Mutations in an antibody Fv directed at a cyanobacterial PIN domain protein

The binder, an antibody Fv, covers a largely helical surface of a PIN domain-containing protein from Cyanophyceae, along with neighboring strand and loop residues. This surface mixes aromatic and aliphatic side chains with polar and charged ones. All structures and binding outcomes described here are computed predictions, and none has been measured experimentally.

Target sequence: MSRLFLDTNIYIIGQLQPSSIEETILKWIGFYDPVKQNDIEVIISQELINQILRVSKRVQGKDWGSKIVDKIWQYLHVIFIPETDEIKVEANQLLVNKLITAEDIYIYLSAKYGQADSLISSNRELITAIADV

Starting design: VH: QVQLVQSGAEVKKPGASVKVSCKAFGYTDTRYYIHWVRQAPGQGLEWVGWINMENGETNYAQKFQGRVTMTRDTSISTAYMELSRLRSDDTAVYYCARNNGPNNFLNIWGQGTMVTVSS VL: DIQMTQSPSSVSASVGDRVTIACRASESIRWYLNWYQQRPGKAPQLLIYAAFVQRSGVPSRFSGSGSGTDFTLTINSLQPEDFATYYCQQSHRLPWTFGGGTKLEIK

A model of the two together, with the target as the first chain:
């Protein structure tokens, strides 16, 4: 059982660009066919959903973004991380201390609180799991 | 595109049995569950149970245990619910509804089948 | 079994109003809370899943919130087609259970 966190751009670019690396990742995790992958858990935080909807509204429209979110919940084994007061406090502390960018805070916290084995980003850099506990 | 179509209305006497069918259209994969939910006239919704269309495994609400049997025929993508030893308080619309994938919500519903139990 | 208590049982409102419907679970169901709309003579339809996620095609005036035991469905700026009965439902543990329903009527 592998527990993955994928950033917003994996979902958005994977749905926009045929034959992209992002689309290949979505196929691999079972985004298009739930029967294909039953060994993978996908971490979905409340902020990730909000980002998918926000970016989708800007580039394609609200209903396009809602369909992406529906497919995540319909086809993937979701580990959901709600936005708690603990998460909000830690996010603010990281932002104030300027230790990481505001964008990267949600990636880090989603991976931490979801206990991710791997972090997958559309950056060309290495994907790193951040285990907490 | 995915649609659930149920069998027609039934009128039964107390003590009889009824078998309602639910046929799935527009999706050929058997990896989903069919849930049965009933609604007595003027009342709320009551979960009866589910059947796994892939392997035939079932789970029934305790209230119906021993009186309900859920089966399926994967060759025609059809689920069945049979309720035996009918009573007047079994009078209800019986819905089939579907979830697919690992998550737990009912996103597709059949049109409902009215079952009337009267002497 | 997890009991779901819905309030109010009915509400009378006008087009353009904001309506709030509450749902309480007898024990924590975390985020496993769904909302359904049922129009007279029709099957229920899923509106909200995971407490707050709108199903695709659902108008933005519908929103859900809450976690644990206390949940809310809010309808902003009611439209004529919104007059229906609304049900919450928990999917945390079997048997799945529904709230008693809230009938939303035109004033």
């Amino acid at each position: 059982m592998s527990r993955l966190f994928l950033d917003t751009n994996i979902y958005i670019i994977g749905q926009l660009q045929p034959s992209s690396i992002e689309e290949t990742i979505l196929k691999w995790i079972g985004f298009y066919d739930p029967v294909k992958q039953n060994d993978i858990e996908v971490i979905i935080s409340q902020e990730l959903i909000n980002q998918i909807l926000r970016v989708s509204k800007r580039v394609q429209g609200k209903d396009w973004g809602s369909k992406i979110v529906d497919k995540i919940w319909q086809y993937l084994h979701v580990i959901f991380i709600p936005e708690t007061d603990e998460i909000k406090v830690e996010a603010n502390q990281l932002l104030v201390n300027k230790l990481i960018t505001a964008e990267d805070i949600y990636i880090y916290l989603s991976a931490k609180y979801g206990q991710a084995d791997s972090l997958i980003s559309s950056n060309r850099e290495l994907i790193t799991a951040i285990a907490d506990v | 595109q995915v649609q659930l179509v149920q069998s027609g209305a039934e009128v039964k006497k107390p003590g009889a049995s009824v078998k309602v069918s639910c046929k799935a259209f527009g999706y050929t994969d058997t990896r989903y569950y069919i849930h049965w939910v009933r609604q007595a006239p003027g009342q709320g919704l009551e979960w009866v149970g589910w059947i796994n269309m892939e392997n035939g495994e079932t789970n029934y609400a305790q209230k119906f245990q021993g009186r309900v049997t859920m089966t399926r025929d994967t060759s025609i993508s059809t689920a069945y619910m049979e309720l035996s030893r009918l009573r007047s308080d079994d009078t209800a619309v019986y819905y089939c509804a579907r979830n697919n994938g690992p998550n737990n919500f009912l996103n597709i519903w059949g049109q409902g089948t009215m079952v009337t139990v009267s002497s | 079994d997890i009991q779901m208590t819905q309030s109010p049982s009915s509400v009378s409102a006008s087009v353009g109003d904001r309506v709030t419907i509450a749902c309480r679970a007898s024990e924590s169901i975390r985020w496993y809370l769904n909302w359904y709309q049922q129009r007279p003579g029709k099957a229920p339809q899923l509106l909200i899943y995971a407490a707050f996620v709108q199903r695709s095609g659902v108008p933005s005036r519908f929103s859900g919130s809450g976690s644990g035991t206390d949940f809310t469905l809010t309808i902003n700026s009611l439209q004529p087609e919104d007059f229906a009965t609304y049900y919450c439902q928990q999917s945390h543990r079997l048997p799945w259970t529904f709230g008693g329903g809230t009938k939303l009527e035109i004033k």

Numbering runs sequentially along each chain and follows no antibody scheme. Binder residues are marked heavy or light, and each candidate is built on and compared with the working design, the best one so far.

The first candidate combines heavy p.Pro102Asn, light p.Val53Ile and light p.Leu94Asn. Relative to the starting design, these mutations make a better predicted binder. In CDR-H3, heavy Pro102 rests on target His77, while the asparagine also reaches target Leu76. In CDR-L2, light Val53 only grazes target Ile49, Val69 and Trp73, and the larger isoleucine settles against this hydrophobic patch. Light position 94, in CDR-L3, makes no lasting contact in either form, and heavy Asn103 loses its packing and hydrogen bond with target Trp73. Better filling of the patch may contribute, but the effects cannot be separated. All three mutations enter the working design.

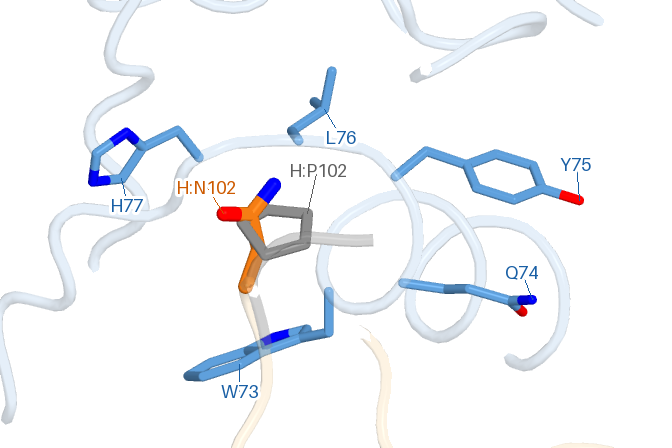
Heavy p.Pro102Asn beside target Trp73, Leu76 and His77, with the old side chain in gray, the new one in orange and target residues in blue. Throughout, dashed lines are the polar contacts of just the one model drawn; some don't hold up in repeat predictions, and the text doesn't count them.

For heavy p.Arg31Thr with light p.Ile53Leu and light p.Arg55Ala, the computed annotation is strongly affinity-reducing. In the working design, heavy Arg31 of CDR-H1 lies against target Val35 and hydrogen-bonds to target Asn38 and the backbone of target Pro34 and Val35. Light Ile53 sits on the hydrophobic patch, and light Arg55 just brushes target Asp70. The candidate cannot be placed reliably on the target, so its contacts are unknown. Threonine is probably too short to replace the arginine's bonds, though any of the mutations could be responsible. None is kept.

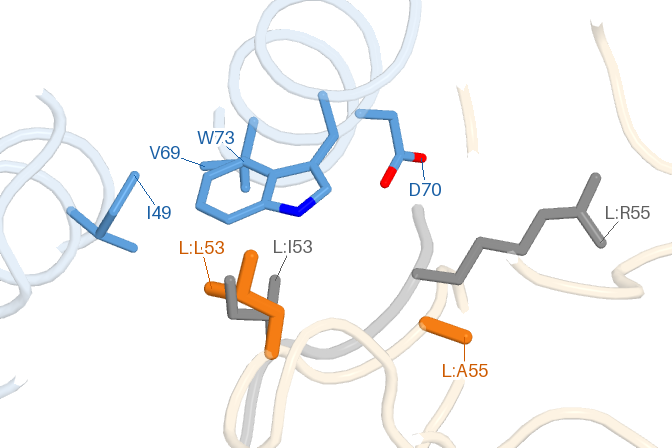
Light p.Ile53Leu and p.Arg55Ala near target Ile49, Val69, Asp70 and Trp73.

Heavy p.Tyr27Phe, heavy p.Asn103Asp and light p.Phe52Arg together amount to a large downgrade in predicted binding. Beforehand, heavy Tyr27 only skims target Pro34, and heavy Asn103 skims target Trp73 and Gln74, whereas light Phe52 of CDR-L2 packs against target Gln46 and Phe80. No dependable bound arrangement emerges for the candidate. Replacing an aromatic partner of target Phe80 with a charged group is one plausible cause, and the working design stands.

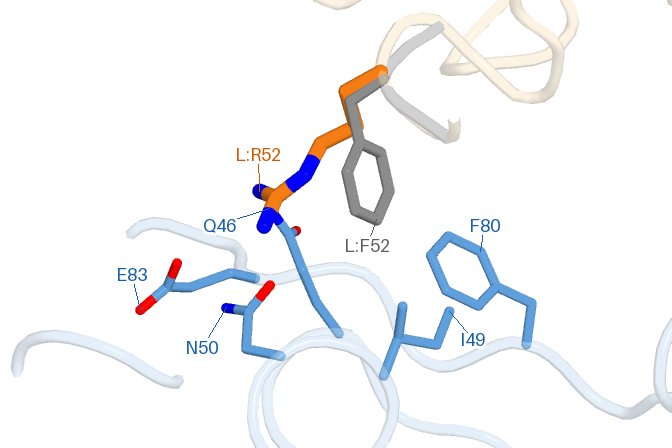
Light p.Phe52Arg, overlaid on the earlier design's pose, near target Gln46, Ile49 and Phe80.

Within the binder, heavy p.Asn104Ile increases predicted affinity for the target. The asparagine at this CDR-H3 position has no persistent contact, while isoleucine packs against target Trp73, whose broad indole ring suits a nonpolar neighbor. Heavy Asn102 also gains a hydrogen bond to the backbone of that tryptophan, and light Tyr49 gains packing against target Asp70. The benefit likely comes from the added hydrophobic contact and the adjustments around it. The mutation is carried forward.

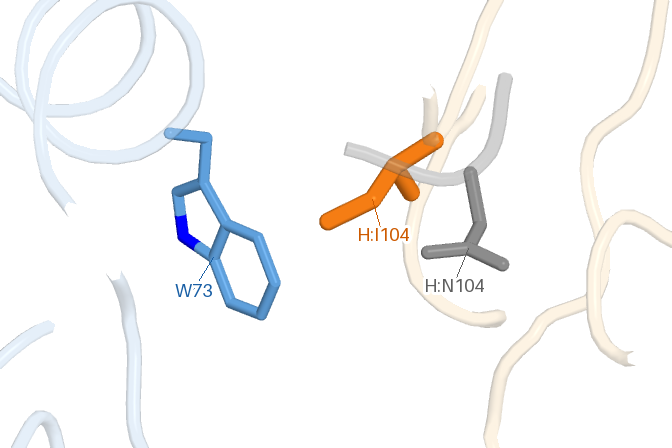
Heavy p.Asn104Ile with target Trp73.

Heavy p.Tyr32Ile, heavy p.Asn102Lys and light p.Ile53Phe, applied together, yield a much looser binder in the prediction. Heavy position 32 makes no stable contact before or after. Heavy Asn102 bonds to the backbone of target Trp73 and Leu76, while the lysine instead forms a main-chain hydrogen bond with target Gln74 and leans on target His77. Light Phe53 still meets target Ile49 and Trp73 but exchanges target Val69 for Phe80. Elsewhere, CDR-H1 gains contacts with target Pro34 and Val35, but heavy Asn100 loses its packing against target Gln74 and light Gly57 its bond to target Asp63. The bulkier residues may shift the binder out of register. The candidate is set aside.

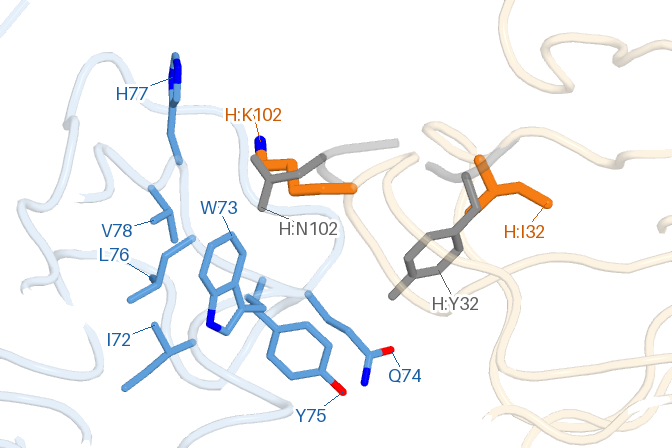
Heavy p.Asn102Lys and p.Tyr32Ile with the target segment from Ile72 to Val78.

Relative to the working design, light p.Tyr49Asn makes a far poorer predicted binder. This framework tyrosine hydrogen-bonds to the side chain and backbone of target Asp70 and packs against both that residue and target Trp73. With asparagine, the binder's placement becomes uncertain. Asparagine can form hydrogen bonds, but it probably lacks the reach and ring surface needed here, and the tyrosine stays.

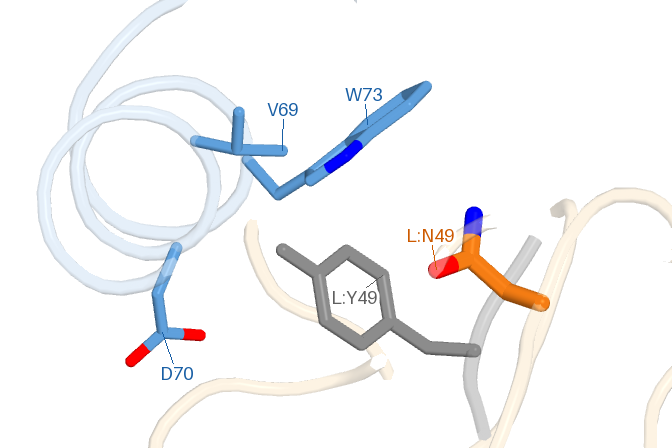
Light p.Tyr49Asn near target Val69, Asp70 and Trp73.

The combination of heavy p.Asn102His, light p.Tyr49Leu and light p.Phe52Leu is predicted to be strongly affinity-reducing. It replaces the asparagine that bonds to the backbone of target Trp73 and Leu76, the tyrosine that spans target Asp70 and Trp73, and the phenylalanine that covers target Gln46, Ile49 and Phe80. No trustworthy complex is available to show what remains. Lost hydrogen bonds and lost aromatic packing could both contribute, and the working design is unchanged.

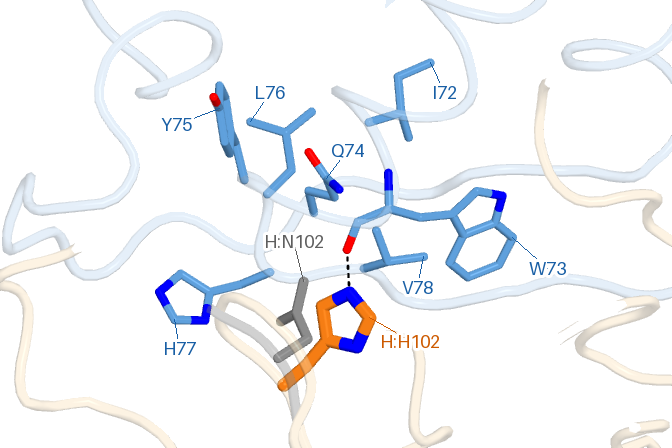
Heavy p.Asn102His with the target segment from Ile72 to Val78.

Light p.Trp31Phe can be regarded as a downgrade to modelled binding. At this CDR-L1 position, both tryptophan and phenylalanine lie against target Trp73 and Phe80, so the contact partners alone do not explain the decline. The smaller ring may cover less of these aromatic residues. The mutation is not adopted.

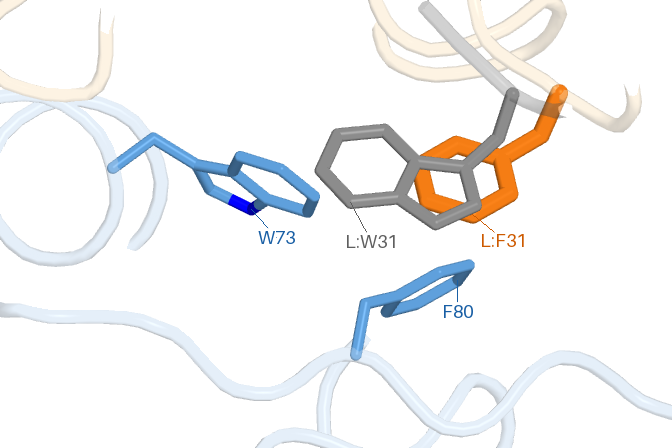
Light p.Trp31Phe with target Trp73 and Phe80.

At the same position, light p.Trp31Leu greatly decreases the binder's expected affinity. Where tryptophan engages target Trp73 and Phe80, the leucine candidate has no well-defined binding mode. Taken with the phenylalanine result, this suggests that both size and a flat aromatic face matter. Light Trp31 is retained.

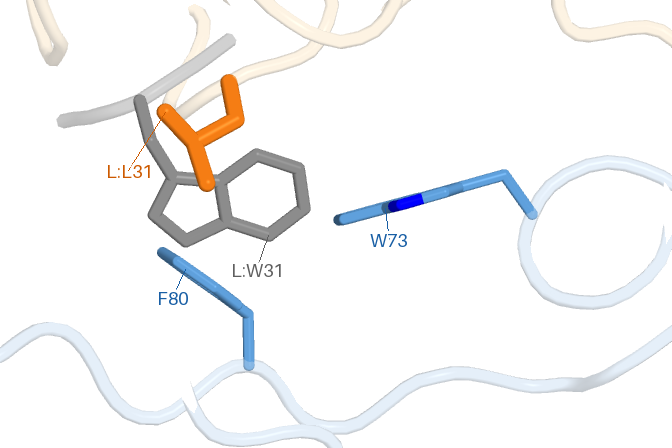
Light p.Trp31Leu with target Trp73 and Phe80.

Heavy p.Tyr32Trp yields a binder predicted to be about equivalent to the working design. Neither ring at this CDR-H1 position stays in contact with the target, so the added surface appears to go unused. The working design keeps the tyrosine.

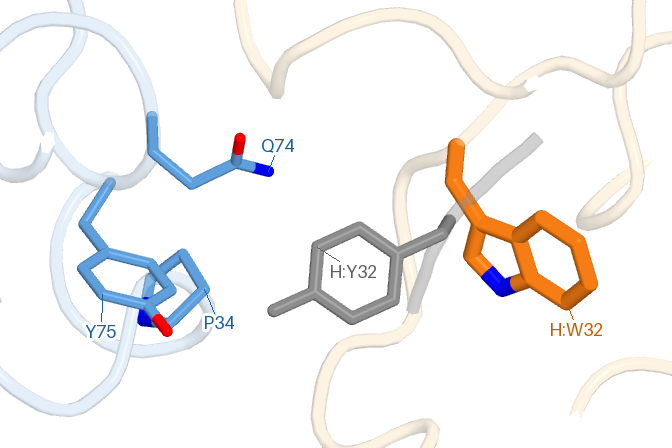
Heavy p.Tyr32Trp with target Pro34, Gln74 and Tyr75.

Compared with the working design, heavy p.Gly101Arg makes a better predicted binder. The CDR-H3 glycine scarcely meets target Gln74, whereas arginine forms a backbone-to-backbone hydrogen bond with it and packs against target Tyr75 and Leu76. Heavy Tyr27 gains packing against target Pro34, while heavy Asn100 and light Tyr49 lose theirs against target Gln74 and Asp70, respectively. No salt bridge appears, so the benefit probably owes more to the long side chain and the seating of the loop than to charge. The mutation joins the working design.

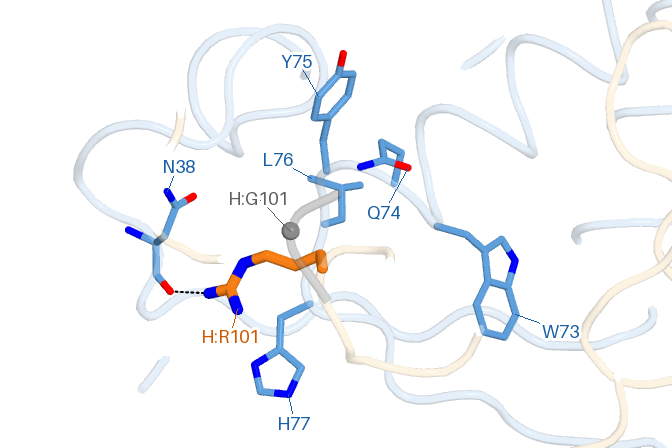
Heavy p.Gly101Arg near target Gln74, Tyr75 and Leu76.

The computed annotation for heavy p.Asn107Ser is essentially affinity-neutral. Both residues hydrogen-bond from CDR-H3 to target Gln74, which suggests that either small polar side chain can serve. Heavy Asn99 and Asn100 gain contacts with the same glutamine, and heavy Arg31 bonds to the backbone of target Lys36, but these additions bring no clear advantage. The asparagine remains.

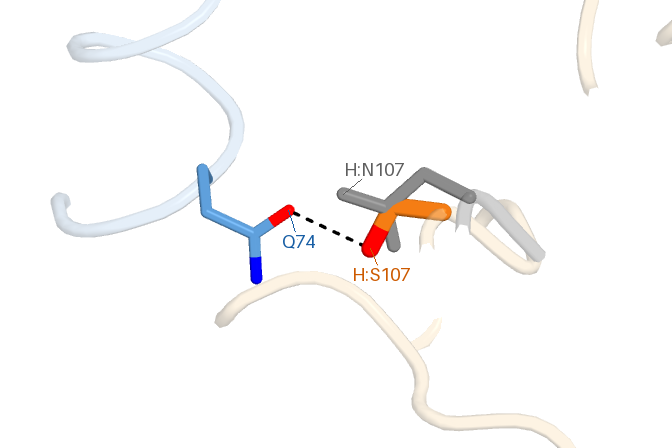
Heavy p.Asn107Ser with target Gln74.

Light p.Tyr49Met represents a severe downgrade to predicted binding. The tyrosine hydrogen-bonds to target Asp70 and rests against target Trp73, while the methionine candidate cannot be positioned with confidence. Methionine offers nonpolar length without a hydroxyl or a ring. Since polar asparagine also fares badly, the site seems to need tyrosine's combination of properties, and the mutation is dropped.

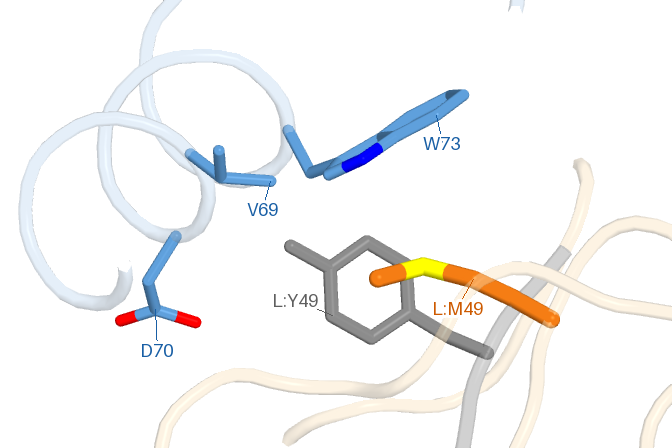
Light p.Tyr49Met near target Val69, Asp70 and Trp73.

Introducing heavy p.Tyr27Lys, heavy p.Asn100Leu and light p.Ser56Asp sharply decreases modelled affinity. In the working design, heavy Tyr27 bonds to target Asp33 and lies on target Pro34, and heavy Asn100 bonds to the backbone of target Trp73. Light Ser56, in CDR-L2, fits against target Ser66 and Lys67 and bonds to target Asp70 through its backbone and side chain. The new contacts cannot be assigned reliably. An aspartate beside target Asp70 could be repelled, although the heavy mutations may also cost hydrogen bonds. None is carried forward.

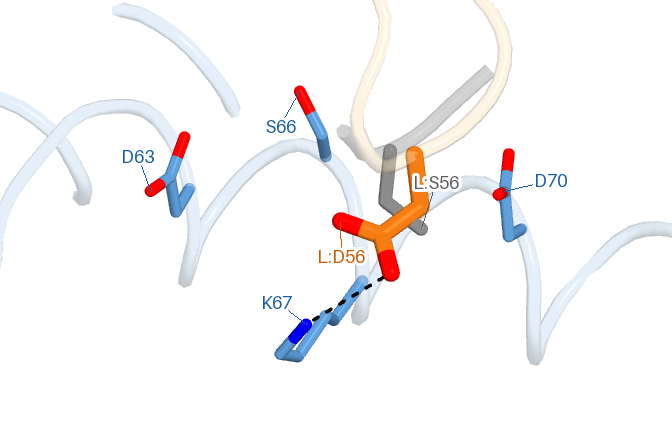
Light p.Ser56Asp near target Asp63, Ser66, Lys67 and Asp70.

The best design overall carries heavy p.Gly101Arg, p.Pro102Asn and p.Asn104Ile with light p.Val53Ile and p.Leu94Asn. It is predicted to bind far better than the starting design, and its interface is modelled with confidence.

Final design: VH: QVQLVQSGAEVKKPGASVKVSCKAFGYTDTRYYIHWVRQAPGQGLEWVGWINMENGETNYAQKFQGRVTMTRDTSISTAYMELSRLRSDDTAVYYCARNNRNNIFLNIWGQGTMVTVSS VL: DIQMTQSPSSVSASVGDRVTIACRASESIRWYLNWYQQRPGKAPQLLIYAAFIQRSGVPSRFSGSGSGTDFTLTINSLQPEDFATYYCQQSHRNPWTFGGGTKLEIK

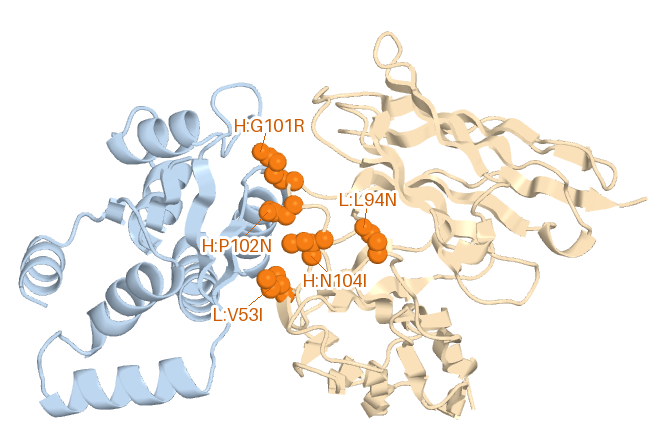
The whole final complex, with the target in pale blue, the binder in pale orange and side chains that differ from the start as orange spheres.

The predictions favor a binder that surrounds target Trp73 and the nearby Ile49, Val69 and Phe80 with nonpolar side chains. Single mutations support a large aromatic residue at light 31, isoleucine at heavy 104, and tyrosine at light 49, where it also bonds to target Asp70. Phenylalanine at light 52 and isoleucine at light 53 extend this cover, though their support comes only from combined changes.

Along target Trp73 to Val78, the predictions favor a CDR-H3 that hydrogen-bonds to the target backbone, with the long side chain of arginine at heavy 101 and, less certainly, asparagines at heavy 100 and 102. Asparagine or serine serves at heavy 107, and a larger ring at heavy 32 adds nothing evident. The changes most clearly to avoid are shrinking or removing the rings at light 31 and 49. More tentatively, the predictions disfavor a charged residue at light 52 and an acidic one in place of the small, polar light Ser56 beside target Asp70.